# Editing a minibinder against a MarR-type protein

The surface covered by this minibinder combined two kinds of terrain: a largely hydrophobic patch formed by helices, and a neighbouring β-strand with an edge free for hydrogen bonding. Charged loops bordered both. The target was an HTH marR-type domain-containing protein from the Terrabacteria group.

Target sequence: MVRNAEQVDRAPTADEGESIATLVFHVARDVRVALERQLSSHGITAQQASLARLLRAWERKKKPSPFQIAARLGTDGAGMTRLIDRLEAKGVVVRHVGGGDRRLITIELTDTGMAIAKKASPTFQSVNRQLLEGFTDHEVEHLTDMLHRLLKNARSLGEHD

Starting binder, 81 residues: MISLEDFYALLMKNRNGRSMLILYGNFWIVRTKDELTVYYKDDSEELEFEIPIDSPDFKSFVEALHKFMEEDDKKLEEEEQ

Structure prediction before any mutation:
């Protein structure tokens, strides 16, 4: 007589969910991996390129909110400090400490940092274009609106005790 | 805390026309060639202001910003006590 002896509970994985939150996480992860792969030939990470591009974008009057970008860079002070340290070590930025107040940190792109930002921009544009391949302009507009609404809701989640 | 005079002098420097990012407490301050943009975020609110460097109101704006930075700094010190 053969008994059915075992039934193994499977732990959920991040890949098993079909929720919007899970899909957004997977898309963001795969986009980051693609960016890292393509940017690695230039000796920079996607985080490093993002900060350099942010500083360059302000010079070109496009003005992305630093808080929207900082969410991908590790938004607390420790995460930002580590990123700045790495960029300074690579000569991407130069740091100045303001007048004896160690809490005031001034950062400027170097010529190297500007060159990296310029070189990285086509990579970000290409990844975005490939990501949207097969979408109509109407679909992209609609998706963009819905993603902005999701971002607003997601920020409210961080405000719970 | 940086003095108002030193802070104003810092903001008026424009080496090579490069963007300058200034981090202080809850503030991210971006000085481009033409504009000053101030981002502020705490637990309750998120604010954004901008002003052209050549605005007749620029000096008074920097004075108000510096005072806001002092008030925010004082608030943070009280929370640590």
């Amino acid at each position: 007589m053969v008994r059915n002896a075992e039934q193994v509970d499977r732990a959920p994985t991040a890949d098993e969910g079909e929720s919007i939150a899970t899909l957004v996480f997977h898309v963001a992860r795969d986009v980051r991996v693609a960016l890292e792969r393509q940017l690695s030939s230039h000796g920079i990470t996607a985080q490093q390129a993002s900060l350099a591009r942010l500083l360059r974008a302000w010079e070109r009057k496009k003005k992305p909110s630093p808080f929207q970008i900082a969410a991908r860079l590790g938004t607390d002070g420790a995460g930002m400090t580590r990123l700045i340290d790495r960029l300074e070590a690579k000569g991407v930025v130069v740091r100045h400490v303001g007048g004896g107040d160690r809490r005031l940190i001034t950062i400027e792109l170097t010529d190297t940092g500007m060159a990296i930002a310029k070189k990285a921009s086509p990579t970000f544009q290409s990844v975005n274009r490939q990501l949207l391949e097969g979408f109509t302009d109407h679909e992209v507009e609609h998706l963009t609106d819905m993603l902005h609404r999701l971002l607003k809701n997601a920020r409210s989640l961080g405000e719970h005790d | 805390m940086i003095s108002l005079e030193d802070f104003y002098a810092l903001l008026m420097k424009n080496r090579n026309g490069r963007s300058m990012l200034i981090l202080y407490g809850n503030f991210w301050i971006v000085r481009t060639k033409d504009e000053l943009t101030v981002y502020y975020k705490d637990d309750s609110e998120e604010l954004e202001f901008e002003i052209p460097i050549d605005s007749p109101d620029f000096k008074s704006f920097v004075e108000a910003l510096h005072k806001f930075m002092e008030e925010d700094d004082k608030k943070l010190e009280e929370e640590e006590q």

All structures and binding outcomes here came from computation, not from measurement.

At the start, the binder's first strand paired with the target's strand, with binder residues 21 and 23 making backbone hydrogen bonds to target Ile107 and Ile105. The rest of the binder's sheet lay against the helical patch around target Trp58. Each variant was built on the working design, the best so far, and compared with it.

## p.Met20Arg + p.Tyr24Phe

Predicted binding was essentially unchanged. On the binder's first strand, Arg20 kept methionine's packing against target Thr106 and Glu108 and added a salt bridge to the glutamate. Phe24 still lay against target Arg103 and Leu104 but, lacking a hydroxyl, lost the hydrogen bond to Arg103. Gain and loss may have cancelled, or both may have been minor. Neither edit was kept.

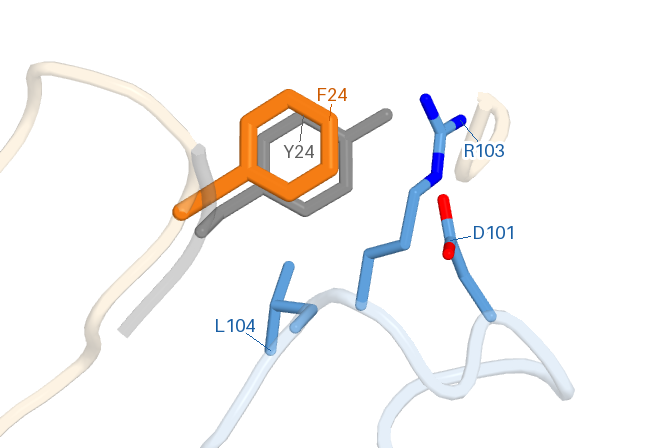
Binder p.Tyr24Phe near target Asp101, Arg103 and Leu104, with the old side chain in gray, the new one in orange and target residues in blue. Throughout, dashed lines are the polar contacts of just the one model drawn; some don't hold up in repeat predictions, and the text doesn't count them.

## p.Val30Ile + p.Tyr39Phe + p.Glu46Val

This variant ranked level with the working design. On the binder's second strand, Ile30 touched target Trp58 as valine had. On the third, Phe39 traded target Trp58, Pro66 and Phe67 for Ile69, and on the fourth, Val46 lost glutamate's contact with Phe67. The rearrangement brought no net benefit, so the starting design stayed.

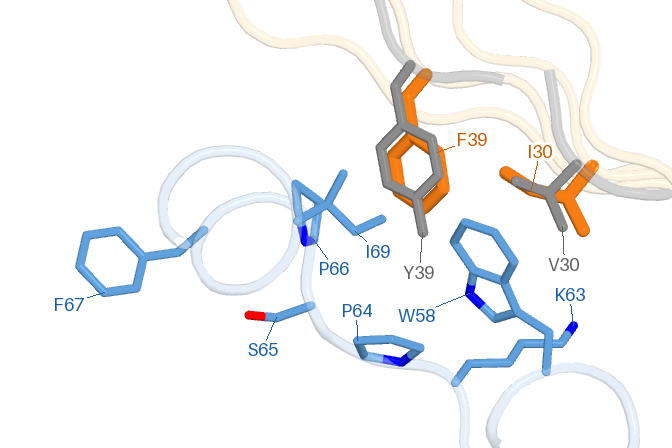
Binder p.Tyr39Phe + p.Val30Ile, with target Trp58, Lys63, Pro66, Phe67 and Ile69 among the residues shown.

## p.Ile2Tyr + p.Trp28Val + p.Thr32Arg

The combination underperformed in silico and was dropped. Binder Trp28, on the second strand, had spanned target Pro66, Phe67, Ala70 and Met80, whereas the small valine reached Ile69 and Leu73. In the binder's loops, Tyr2 stayed against target Leu104, and Arg32 stayed against Trp58 while adding a hydrogen bond to the Lys62 backbone. Binder Tyr39 also left target Trp58. Reduced hydrophobic coverage was a plausible cause, though not an isolated one.

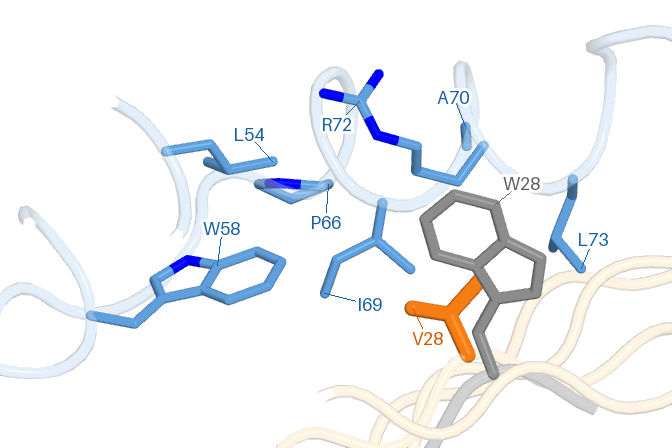
Binder p.Trp28Val beside target residues including Trp58, Pro66, Ile69, Ala70 and Leu73.

## p.Met20Arg + p.Trp28Tyr

The ranking hardly moved. Binder Arg20 again lay against target Thr106 and Glu108, this time without the salt bridge, suggesting that the pairing was unreliable. Binder Tyr28 retained target Pro66 and Phe67 but gave up Ala70 and Met80. A smaller aromatic ring seemed tolerable in this setting, but neither edit was adopted.

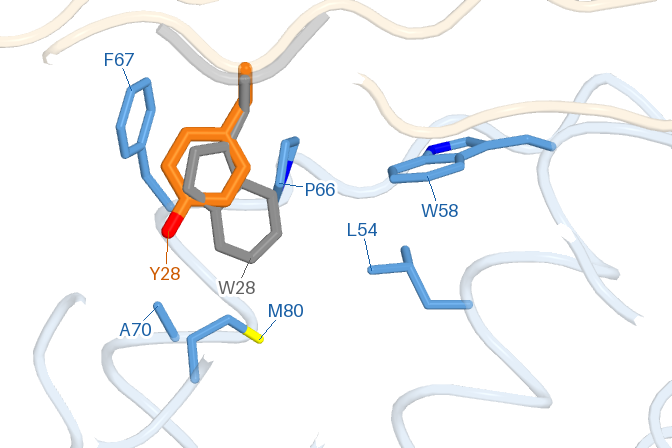
Binder p.Trp28Tyr with target residues including Pro66, Phe67, Ala70 and Met80.

## p.Leu23Ile + p.Lys41Ile + p.Glu46Ser

Predicted binding was stronger, and this variant became the working design. Binder Ile23 preserved the backbone bond to target Ile105 while its side chain switched from Ile107 to Met80. On the third strand, Lys41 had rested on target Phe67; Ile41 instead settled against Ile69, Ala70 and Leu73. Binder Ser46 only grazed target Pro66, where glutamate had contacted Phe67.

Replacing a charged lysine with a branched hydrocarbon suited that nonpolar helical surface and may have driven the gain, although the three edits were never separated. The gain came despite binder Asp43 now sitting near the like-charged target Glu159.

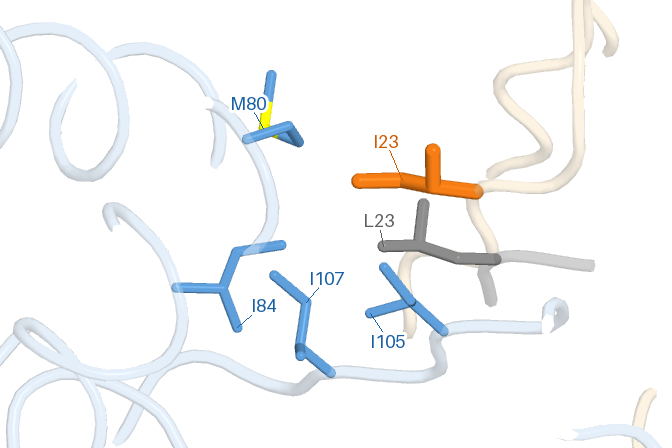
Binder p.Leu23Ile among target Met80, Ile84, Ile105 and Ile107.

## p.Leu21Phe + p.Glu48Arg

This pair outperformed the working design in silico, and both edits were carried forward. Binder Phe21 kept leucine's partners, target Leu55, Trp58 and Ile107, along with the backbone bond to Ile107. Its larger ring probably filled the space between helix and strand more completely.

On the binder's fourth strand, Glu48 had merely brushed target Pro66, while Arg48 donated a hydrogen bond to the Pro64 backbone, something a charged glutamate cannot do. Nearby, binder Ser19 gained a hydrogen bond to target Glu59 as Arg18 lost its salt bridge there, and binder Trp28 reached target Leu55.

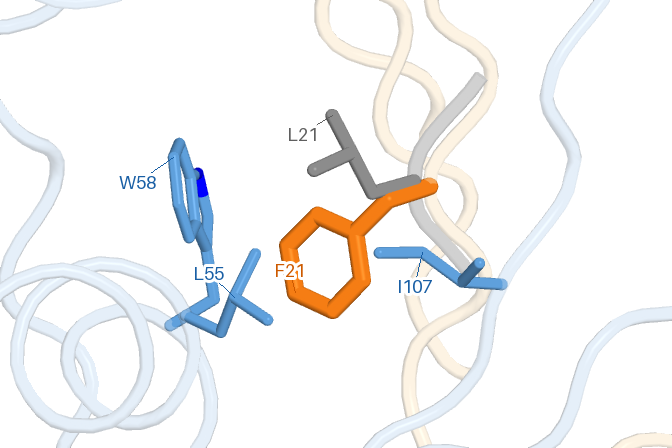
Binder p.Leu21Phe against target Leu55, Trp58 and Ile107.

## p.Phe21Leu + p.Tyr24Phe

The variant ranked worse and was set aside. Binder Leu21 touched the same three target residues as phenylalanine, but binder Trp28 lost target Leu55, and Phe24 lacked the hydrogen bond to target Arg103. Because p.Tyr24Phe had earlier appeared in a neutral variant, the result hinted that the ring at position 21 mattered, without proving it.

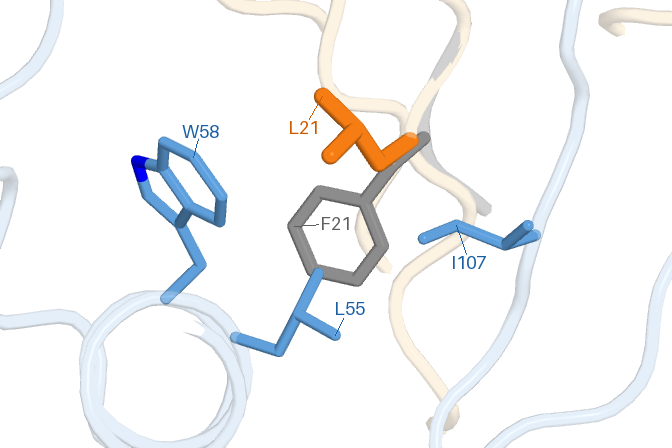
Binder p.Phe21Leu beside target Leu55, Trp58 and Ile107.

## p.Tyr24Gly + p.Trp28Tyr + p.Glu50Thr

Predicted binding was far weaker, and the edits were rejected. The complex could not be modelled reliably, so the new contacts were unknown. In the working design, binder Tyr24 had held target Arg103 and Leu104, and Glu50, on the fourth strand, had formed a salt bridge with target Lys63. Binder Trp28 by now nestled among target Leu54, Leu55, Trp58, Ile69, Arg72 and Leu73. Disturbing three separate anchors at once was probably too much.

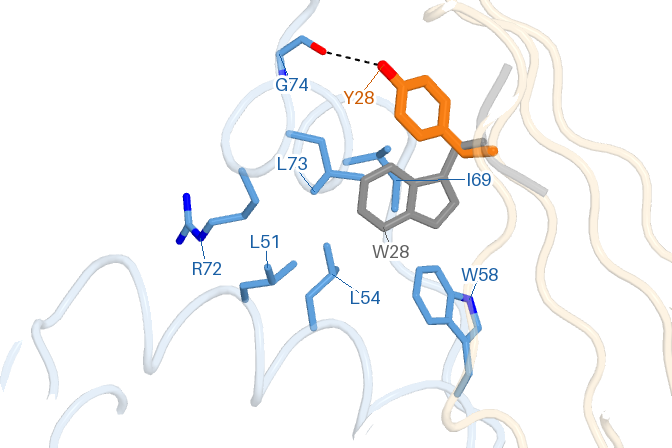
Binder p.Trp28Tyr, drawn with target residues including Leu54, Trp58, Ile69, Arg72 and Leu73.

## p.Tyr39Trp + p.Arg48Tyr

These edits underperformed in silico and were not retained. Binder Trp39 kept tyrosine's contacts with target Trp58, Pro66 and Ile69, but lost both the packing and the hydrogen bond at Pro64. Binder Tyr48 bonded to target Lys63 instead of the Pro64 backbone. Both hydrogen bonds to that loop backbone thus disappeared, which may have outweighed a new salt bridge between binder Asp34 and target Lys61.

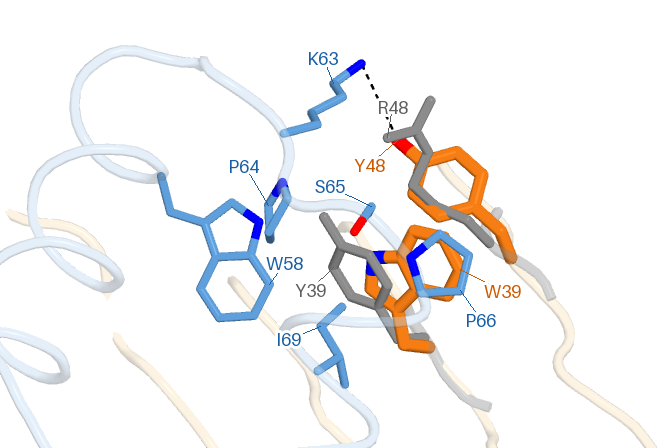
Binder p.Tyr39Trp + p.Arg48Tyr near target Trp58, Lys63, Pro64, Ser65, Pro66 and Ile69.

## p.Tyr24Phe + p.Trp28Tyr

Predicted binding weakened, leaving the working design in place. Binder Phe24 again forfeited the bond to target Arg103. Binder Tyr28 touched target Ile69 and Leu73 and bonded to the Leu73 backbone, but abandoned Leu54, Leu55, Trp58 and Arg72. Each edit had appeared in a neutral variant of the starting design. Tryptophan's surroundings had since changed, however, and its broad ring may have become harder to replace.

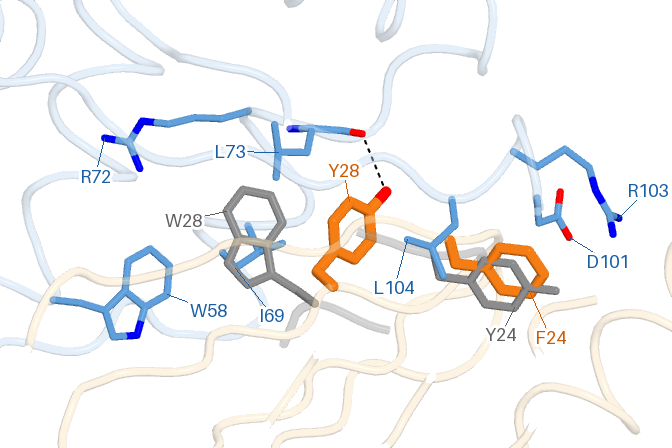
Binder p.Trp28Tyr + p.Tyr24Phe with target residues including Trp58, Ile69, Leu73, Arg103 and Leu104.

## p.Arg18Tyr + p.Tyr24Leu

The result was a worse ranking, and both edits were discarded. In the loop before the binder's first strand, Tyr18 spread across target Glu59, Glu108, Thr110, Asp111 and Met114, but replaced arginine's salt bridge to Asp111 with a neutral hydrogen bond. Binder Leu24 lay against target Arg103 and Leu104 without bonding to either, and binder Phe21 lost its packing on target Ile107. Wider contact at position 18 apparently did not offset these losses.

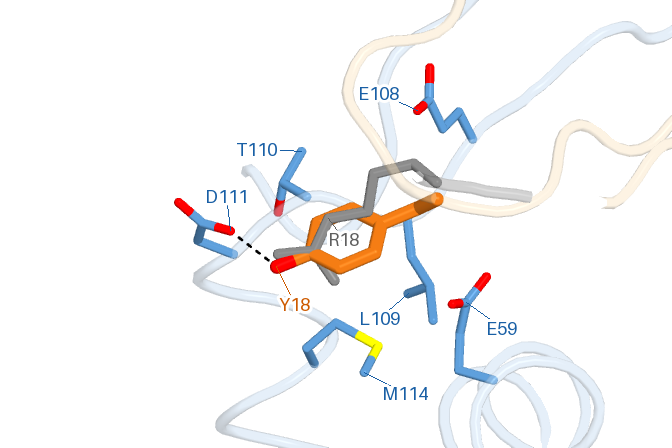
Binder p.Arg18Tyr among target Glu59, Glu108, Leu109, Thr110, Asp111 and Met114.

## p.Ile23Thr + p.Tyr24Phe

This variant also fell behind the working design in silico and was dropped. Binder Thr23 maintained the backbone bond to target Ile105 and touched that residue, but placed a polar hydroxyl in hydrophobic surroundings. Phe24 lost the bond to target Arg103, and binder Trp28 slipped away from target Leu54 and Trp58. Strand pairing survived, so the cost more likely lay in side-chain fit.

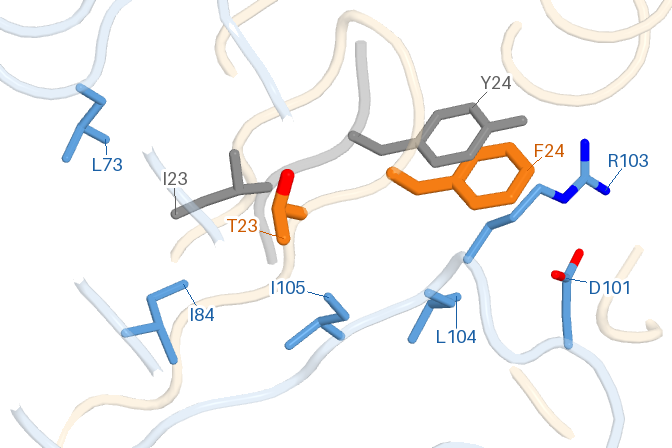
Binder p.Tyr24Phe + p.Ile23Thr near target residues including Ile84, Arg103, Leu104 and Ile105.

## p.Arg15Tyr + p.Phe21Tyr + p.Glu50Arg

The trio ranked far worse and was rejected. Binder Tyr15, in a loop, made no lasting contact where arginine had formed a salt bridge with target Glu108. Binder Arg50 turned attraction to target Lys63 into a meeting of like charges, and Arg48 lost its bond to target Pro64. Binder Tyr21 preserved phenylalanine's contacts and added a hydrogen bond to the target Leu55 backbone. The charge changes offered the simplest explanation, though burying a hydroxyl could also have been costly.

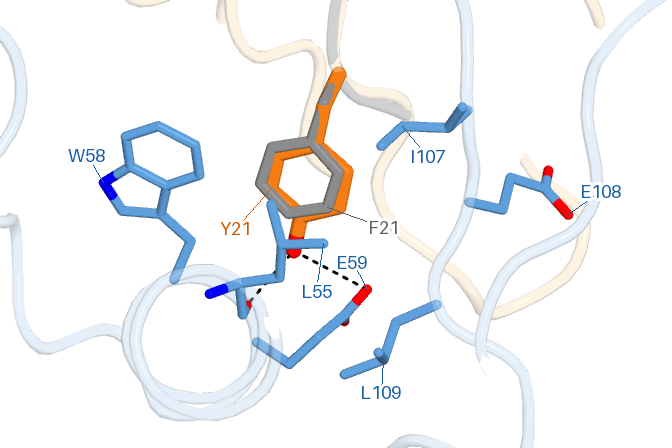
Binder p.Phe21Tyr beside target residues including Leu55, Trp58, Glu59 and Ile107.

## p.Tyr24Gly + p.Asp43Ser

Predicted binding was much weaker, so neither edit was kept. Binder Gly24 scarcely reached target Arg103, losing tyrosine's hydrogen bond and its packing on Leu104. Binder Ser43 removed the loop's like-charge encounter with target Glu159, which should have been harmless or helpful. Yet the binder shifted position, and its Ile41 left target Pro66. Glycine was the likelier cause, since it both removed a large side chain and loosened the strand.

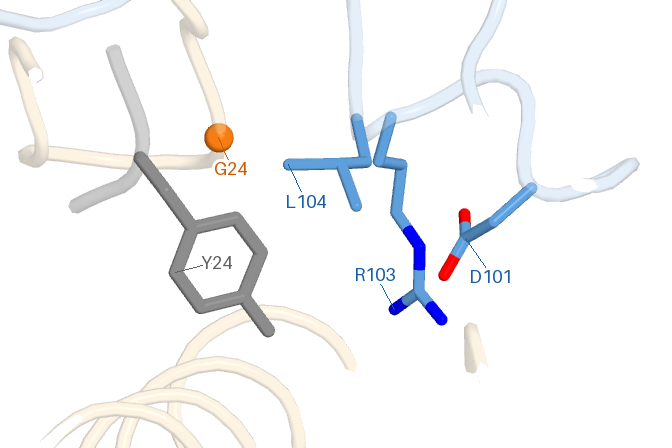
Binder p.Tyr24Gly next to target Asp101, Arg103 and Leu104.

## p.Ser19Val + p.Ile41Tyr + p.Asp73Asn

In silico, this set underperformed and was not adopted. Binder Val19 kept its backbone bond to target Glu59 and touched Trp58, but lost serine's side-chain hydrogen bond. Binder Tyr41 contacted only target Ala70, where isoleucine had also covered Pro66, Ile69 and Leu73, suggesting an awkward fit for the ring. On the binder's second helix, Asn73 reduced the salt bridge with target Arg103 to a hydrogen bond, and Tyr24 lost its own bond to that arginine. Any of these could have contributed.

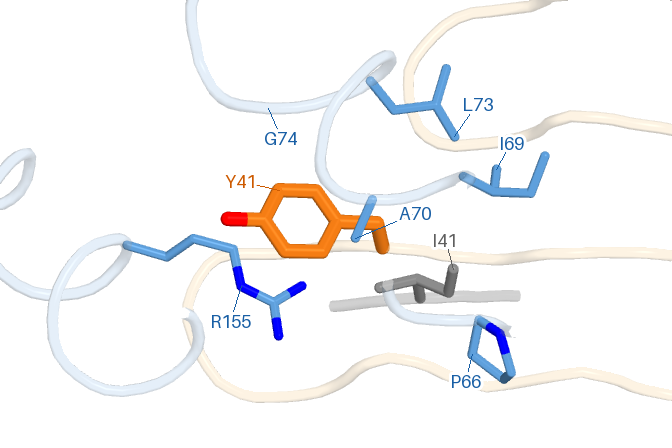
Binder p.Ile41Tyr with target residues including Pro66, Ile69, Ala70 and Leu73.

## The final design and what the target wants

The best design carried p.Leu21Phe + p.Leu23Ile + p.Lys41Ile + p.Glu46Ser + p.Glu48Arg. It ranked far better than the starting binder, and its interface was predicted with confidence.

Final binder sequence: MISLEDFYALLMKNRNGRSMFIIYGNFWIVRTKDELTVYYIDDSESLRFEIPIDSPDFKSFVEALHKFMEEDDKKLEEEEQ

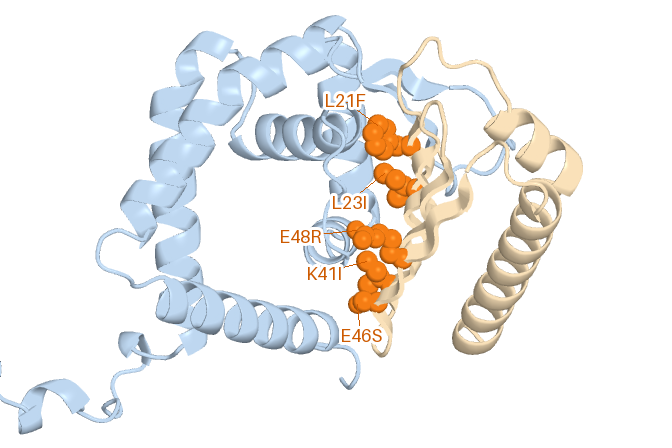
The whole final complex, with the target in pale blue, the binder in pale orange and side chains that differ from the start as orange spheres.

Because edits always came in groups, preferences at single positions remained inferences. The predictions favored a binder strand paired with target Ile105 and Ile107, carrying phenylalanine at position 21 and isoleucine at 23. Over the target's helical patch, they favored a broad tryptophan at binder position 28 and a compact hydrophobe at 41. Binder position 24 needed bulk, preferably tyrosine, against target Arg103 and Leu104.

Around that core, the predictions favored hydrogen-bond donors, binder Tyr39 and Arg48, facing the target Pro64 backbone, and binder Ser19 facing target Glu59. They also favored complementary charges: binder Arg15 and Arg18 opposite target Glu108 and Asp111, and binder Glu50 and Asp73 opposite target Lys63 and Arg103.

The changes to avoid, by these predictions, were glycine at binder position 24, a positive charge at 50, a smaller side chain in the final pocket of Trp28, and larger aromatic rings that displaced well-placed hydrogen bonds or close packing.